User: The target is the transcriptional regulator NsrR from Bacillota: MQLLIQSGDLGPKWFHVALRAIVLMAESKELLKSNVIAETLGEDATFIRKMLAKLAEQDYVQAHSGRYGGYCLNKTPAQITMQDIYKVLGNDNETPYWSVPSTGSERFISMVIAKAEKTFQSVLADYTIQDILENRSQ

The starting design is a 67-residue minibinder: QFEFDIDDSEDVEEDLRRKLDQFLELIEILQENPKGGGASIEFISYLFDMLRFFRQVLRKLARAASQ

Modelled complex:
Amino acid sequence: MQLLIQSGDLGPKWFHVALRAIVLMAESKELLKSNVIAETLGEDATFIRKMLAKLAEQDYVQAHSGRYGGYCLNKTPAQITMQDIYKVLGNDNETPYWSVPSTGSERFISMVIAKAEKTFQSVLADYTIQDILENRSQ
Amino acid sequence: QFEFDIDDSEDVEEDLRRKLDQFLELIEILQENPKGGGASIEFISYLFDMLRFFRQVLRKLARAASQ
Repeated sequence: MQLLIQSGDLGPKWFHVALRAIVLMAESKELLKSNVIAETLGEDATFIRKMLAKLAEQDYVQAHSGRYGGYCLNKTPAQITMQDIYKVLGNDNETPYWSVPSTGSERFISMVIAKAEKTFQSVLADYTIQDILENRSQ
Repeated sequence: QFEFDIDDSEDVEEDLRRKLDQFLELIEILQENPKGGGASIEFISYLFDMLRFFRQVLRKLARAASQ
């Protein structure tokens, strides 16, 4: 059986899209419909709806139903770190730790990835959505 | 943009070590830069994409090893 990794195997850039969507909501004075968010970002509407549902489930956004409904942030931008968003939406297909390969090389690679992941998340904890907003206005 | 090919019998572990070192260097740059200036969405997304490649490499290797 052949092992191949192609750049297309990664699926959509959900973290980049999520940060952009949250910034869009943070800048808006009004509720934004999911199709407006999707159109503004140039993204698939179903993908955006699923993302917003996860954020709403964890109280980062508030969903309002009906003709005049839409989405808004449920927390201030200063109270939302990039790590918060990563954790909420990173409900992922990660290889479970009990399936970690027993070979030396594969175990090493697993530990490398765990270190990279942990380091990345610790950096994300230092940046808020407010930091992004302030950088953009400069 | 990263592309990675595992079907090569050359040292995949060495390639991953180099890419991890690059990743950690980029993280250090981010940690040392003024807040906001180094933490663009684009830069963070690039680092995230590097992690996604690492995870996919492991996933493929784990499947091959279990056969």

How does it sit on the target?

Advisor: Its two helices lie against a largely helical surface. Binder Phe23, Ile27, Ile44, Leu47, Phe48 and Leu51 surround target Phe120, while binder Lys35 and Arg55 form salt bridges farther out. Every structure and binding outcome here is a computed prediction, not a measurement.

User: Each trial changes the best binder so far, the parent. What comes of arginine in place of Glu14 and leucine in place of Ile41?

Advisor: The pair is predicted to impair binding and is dropped. Leu41 keeps target Leu19 and Ile132 but loses His16 and Arg20, so isoleucine's branching may fit better. Binder Lys35 also loses its hydrogen bond to the backbone of target Asp126. Position 14 has no stable contact either way.

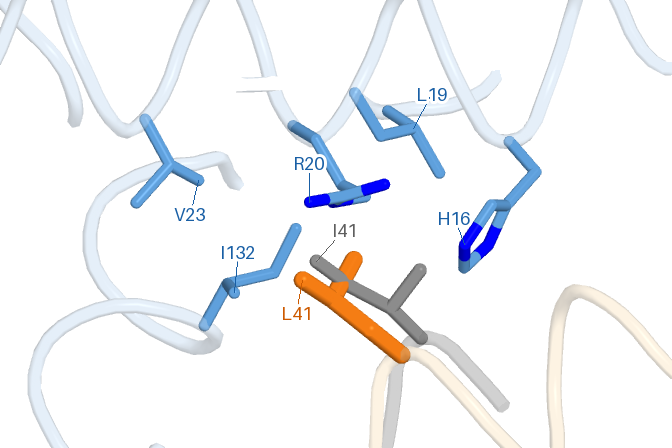
Leucine (orange) in place of Ile41 (gray), with target residues in blue, including His16, Leu19, Arg20 and Ile132. These views use one predicted model apiece and draw its polar contacts as dashes; a bond that most other predictions lack is treated as absent in the text.

User: And asparagine in place of Lys35, with phenylalanine in place of Lys60?

Advisor: These are predicted to impair binding, so the parent stays. Lys35 forms a salt bridge with target Asp131, and the two lysines hydrogen-bond to the target backbone at Asp126 and Leu4. Neither replacement holds a contact, suggesting that long, positive side chains serve as useful tethers.

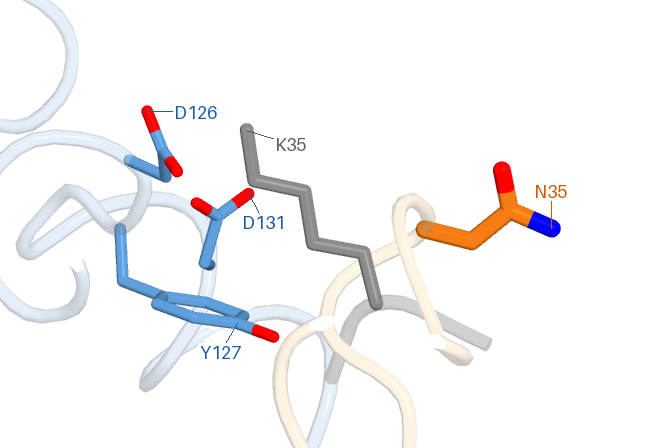
Asparagine in place of Lys35, near target Asp126, Tyr127 and Asp131.

User: What about glutamine in place of Glu13, tyrosine in place of Ser45, serine in place of Phe48 and tryptophan in place of Ala64?

Advisor: The set is predicted to impair binding and is discarded. The binder shifts, with Gln13 hydrogen-bonding to target Ser105, Tyr45 reaching target Leu19 and Trp64 finding no partner. Ser48 loses phenylalanine's contacts with target Trp14 and Tyr86, and this thinner hydrophobic packing may outweigh the gains.

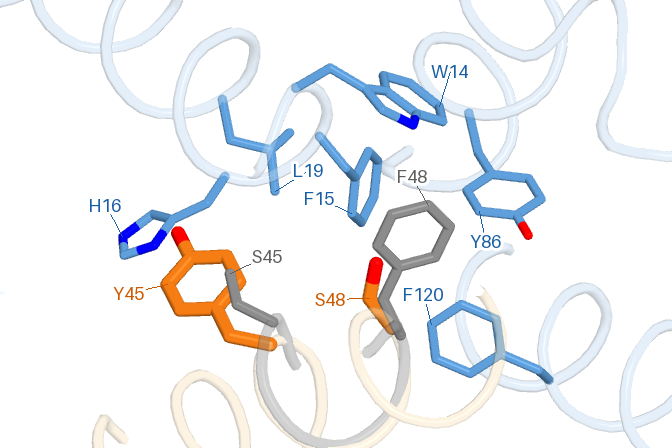
Serine in place of Phe48 and tyrosine in place of Ser45, near target Trp14, Phe15, His16 and Tyr86.

User: How about lysine in place of Gln31, arginine in place of Gly38, threonine in place of Asp49 and arginine in place of Ala62?

Advisor: Together they are predicted to improve binding, and all four enter the parent. Where Ala62 only grazes the target, Arg62 forms a salt bridge with target Glu106 and hydrogen-bonds to Ser99 and the Pro96 backbone. The other new residues make little or no contact, but their effects cannot be separated from Arg62's, and the binder also shifts.

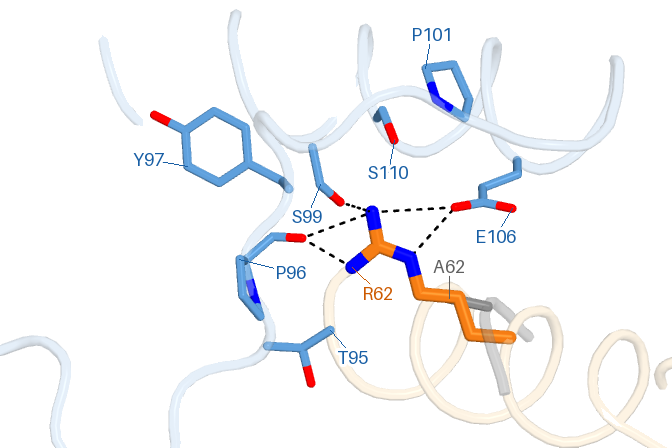
Arginine in place of Ala62, near target Thr95, Pro96, Ser99 and Glu106.

User: What do alanine in place of Leu30 and alanine in place of Leu61 do?

Advisor: They are predicted to impair binding greatly, so both leucines stay. In the parent, Leu30 rests on target Val123 and Leu61 on target Ser105. Alanine may be too short for these contacts, but the variant cannot be placed reliably.

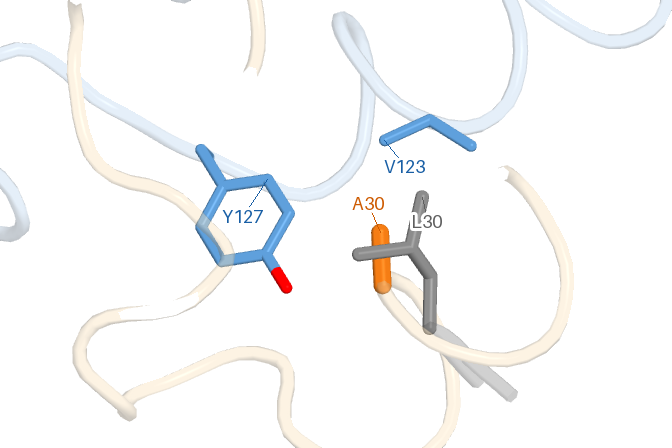
Alanine in place of Leu30, near target Val123 and Tyr127.

User: And lysine in place of Ile41, with aspartate in place of Ser45?

Advisor: Predicted binding is severely impaired, and the parent stands. Its Ser45 touches target Leu10, while its Ile41 now has no regular partner. The variant's position is uncertain, so contacts explain little; charges may be costly so near the hydrophobic interface.

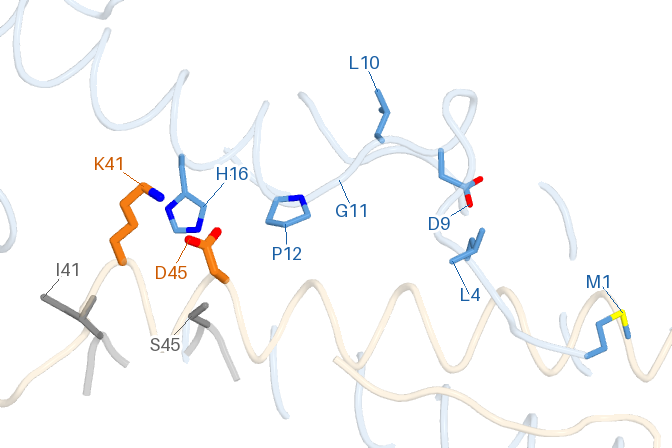
Aspartate in place of Ser45 and lysine in place of Ile41, with target Asp9, Leu10, Pro12 and His16.

User: What follows from tyrosine in place of Ile27 and leucine in place of Ile44?

Advisor: A large impairment is predicted, and neither is kept. Ile27 lies against target Thr119 and Val123, and Ile44 against target Phe120, Leu124 and Tyr127. Extra bulk or altered branching could spoil that fit, although no dependable arrangement emerges to show how.

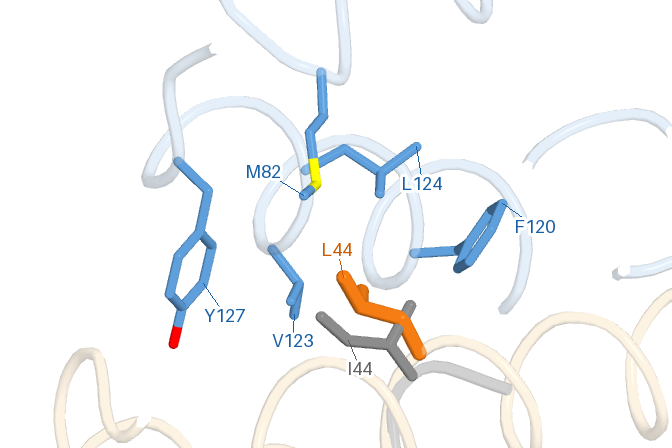
Leucine in place of Ile44, near target Met82, Phe120, Leu124 and Tyr127.

User: How about lysine in place of Arg17 and histidine in place of Arg59?

Advisor: Predicted binding is essentially unchanged, so the parent is retained. Lys17 covers target Phe108 as arginine does, and His59 gives up only a faint touch on target Thr95. New contacts elsewhere, including a salt bridge from binder Arg52 to target Asp9, bring no clear benefit.

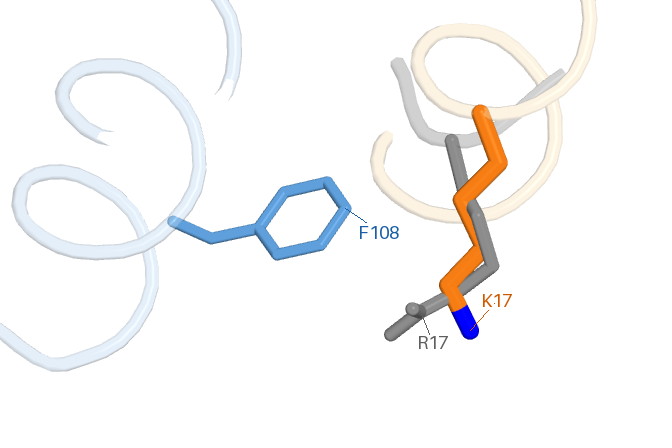
Lysine in place of Arg17, beside target Phe108.

User: What happens with histidine in place of Phe23 and arginine in place of Leu47?

Advisor: They are predicted to impair binding sharply and are set aside. Both original residues press against target Phe120, and Phe23 also meets target Ala116. The variant has no trustworthy placement, but burying polar or charged groups on this nonpolar patch is probably costly.

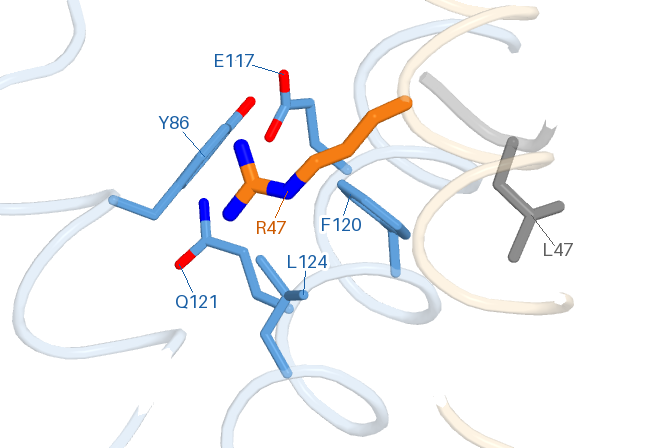
Arginine in place of Leu47, overlaid on the parent's pose, near target Tyr86, Glu117, Phe120 and Leu124.

User: And alanine in place of Leu16, with methionine in place of Ser45?

Advisor: This pair is predicted to improve binding and is carried forward. Ser45 touches target Leu10, whereas Met45 settles against target Phe15 and His16. A flexible, nonpolar chain plausibly suits those rings. Ala16 only brushes target Phe108 and Ile109, where leucine makes full contact, and neither change is tested alone.

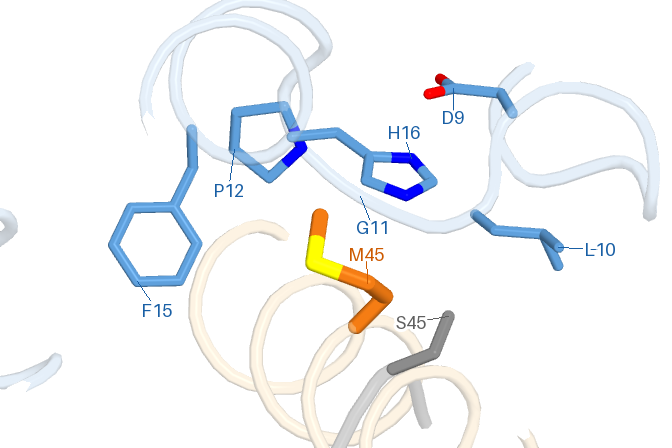
Methionine in place of Ser45, near target Leu10, Pro12, Phe15 and His16.

User: What about proline in place of Ser9 and leucine in place of Phe48?

Advisor: Binding is predicted to improve, making this the new parent. Leu48 gives up target Trp14 but keeps Pro12, Phe15, Tyr86 and Phe120, while position 9 skims target Ser105 either way. Binder Ile27, Leu30 and Pro34 gain contacts with target Phe120, Tyr127 and Asn135, respectively. A smaller side chain that, unlike serine, remains hydrophobic may let the binder settle closer, though proline could also contribute.

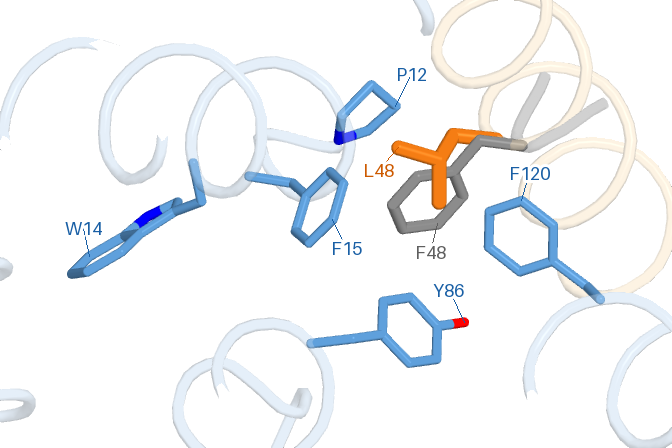
Leucine in place of Phe48, near target Pro12, Trp14, Phe15, Tyr86 and Phe120.

User: How do arginine in place of Phe23 and glycine in place of Arg55 fare?

Advisor: They are predicted to impair binding heavily, so neither is adopted. The variant's position is unresolved, but arginine would bring charge to where Phe23 meets target Ala116 and Phe120. Glycine would remove Arg55's salt bridge to target Glu117 and its packing against target Glu94, Tyr97 and Ile113, and might loosen the helix.

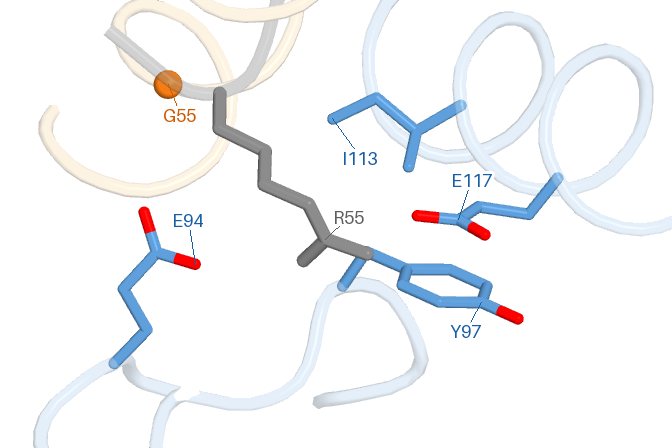
Glycine in place of Arg55, overlaid on the parent's pose, near target Glu94, Tyr97, Ile113 and Glu117.

User: And tyrosine in place of Phe23, with alanine in place of Leu30?

Advisor: Predicted binding is greatly impaired, and the parent remains. Tyr23 hydrogen-bonds to the backbone of target Ala116 but loses Phe120. Ala30 loses target Val123 and scarcely reaches Tyr127, while binder Ile27 also parts from target Phe120. One new hydrogen bond seems unable to repay so much lost packing.

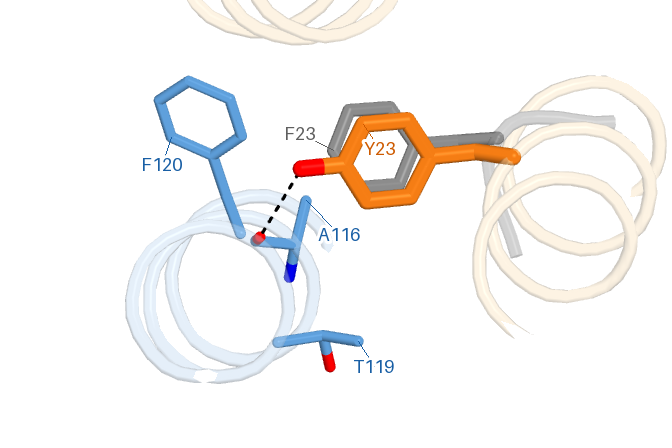
Tyrosine in place of Phe23, near target Ala116, Thr119 and Phe120.

User: What comes of alanine in place of Pro9, aspartate in place of Lys35, asparagine in place of Leu47 and aspartate in place of Leu51?

Advisor: The combination is predicted to impair binding severely and is dropped. Without a reliable structure, the clues come from the parent, where both leucines cover target Phe120, Leu51 adjoins target Glu117 and Lys35 touches target Asp131. The changes would strip hydrophobic cover and could set negative charges against each other.

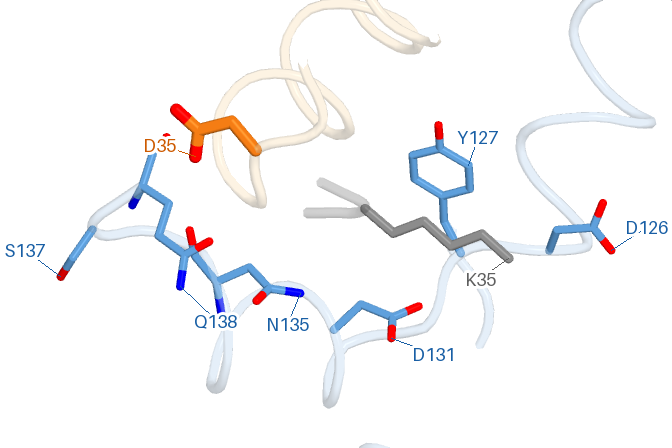
Aspartate in place of Lys35, overlaid on the parent's pose, near target Asp126, Tyr127, Asp131 and Asn135.

User: How about lysine in place of Phe23 and methionine in place of Leu51?

Advisor: These are predicted to impair binding by a wide margin, so both are discarded. Phe23 and Leu51 share target Ala116 and Phe120. Methionine remains nonpolar, making lysine's charge the more plausible problem, but the changes come together and the variant cannot be positioned with confidence.

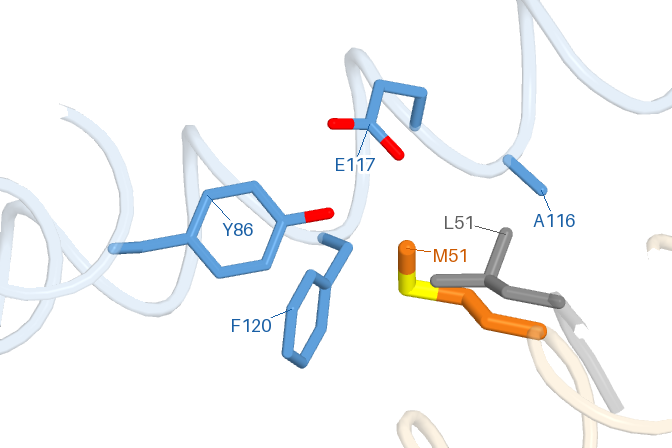
Methionine in place of Leu51, near target Tyr86, Ala116, Glu117 and Phe120.

User: And tryptophan in place of Leu30, with leucine in place of Phe53?

Advisor: The pair is predicted to impair binding, and the parent stays. Trp30 trades packing against target Val123 and Tyr127 for a hydrogen bond to Tyr127. Other hydrogen bonds appear, but binder Ile27 loses target Phe120, suggesting that the large ring disturbs the fit. Position 53 has no lasting contact in either design.

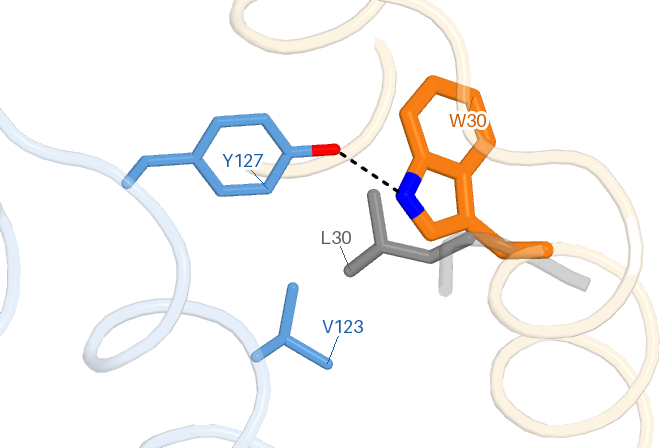
Tryptophan in place of Leu30, near target Val123 and Tyr127.

User: Which design comes out best, and what does this target want?

Advisor: The best carries Pro9, Ala16, Lys31, Arg38, Met45, Leu48, Thr49 and Arg62, and is predicted to bind far better than the start: QFEFDIDDPEDVEEDARRKLDQFLELIEILKENPKGGRASIEFIMYLLTMLRFFRQVLRKLRRAASQ

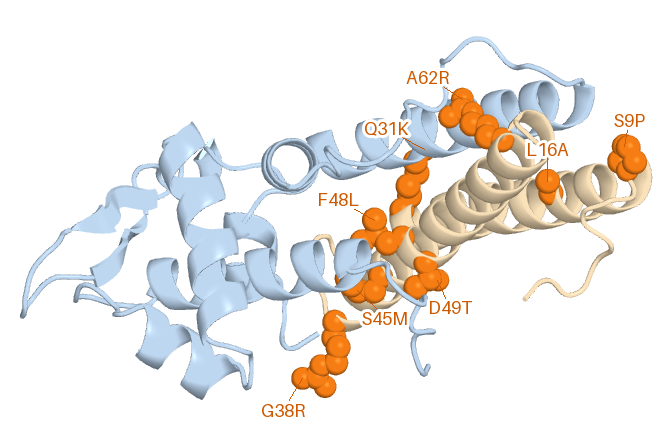
The final complex, with the target pale blue, the binder pale orange and side chains that differ from the start as orange spheres.

The predictions favor a close hydrophobic fit around target Phe120, supplied by binder Phe23, Ile27, Ile44, Leu47, Leu48 and Leu51. Beside it, they favor a medium-sized nonpolar residue at binder position 30 for target Val123 and Tyr127, and a flexible one at 45 for target Phe15 and His16. Long, positive side chains at binder positions 35, 55 and 62 suit target Asp131, Glu117 and Glu106, respectively. Since every trial combines changes, these preferences are inferences. The predictions argue against polar or charged groups in the hydrophobic center, much smaller or larger residues at position 30, and trading packing for hydrogen bonds.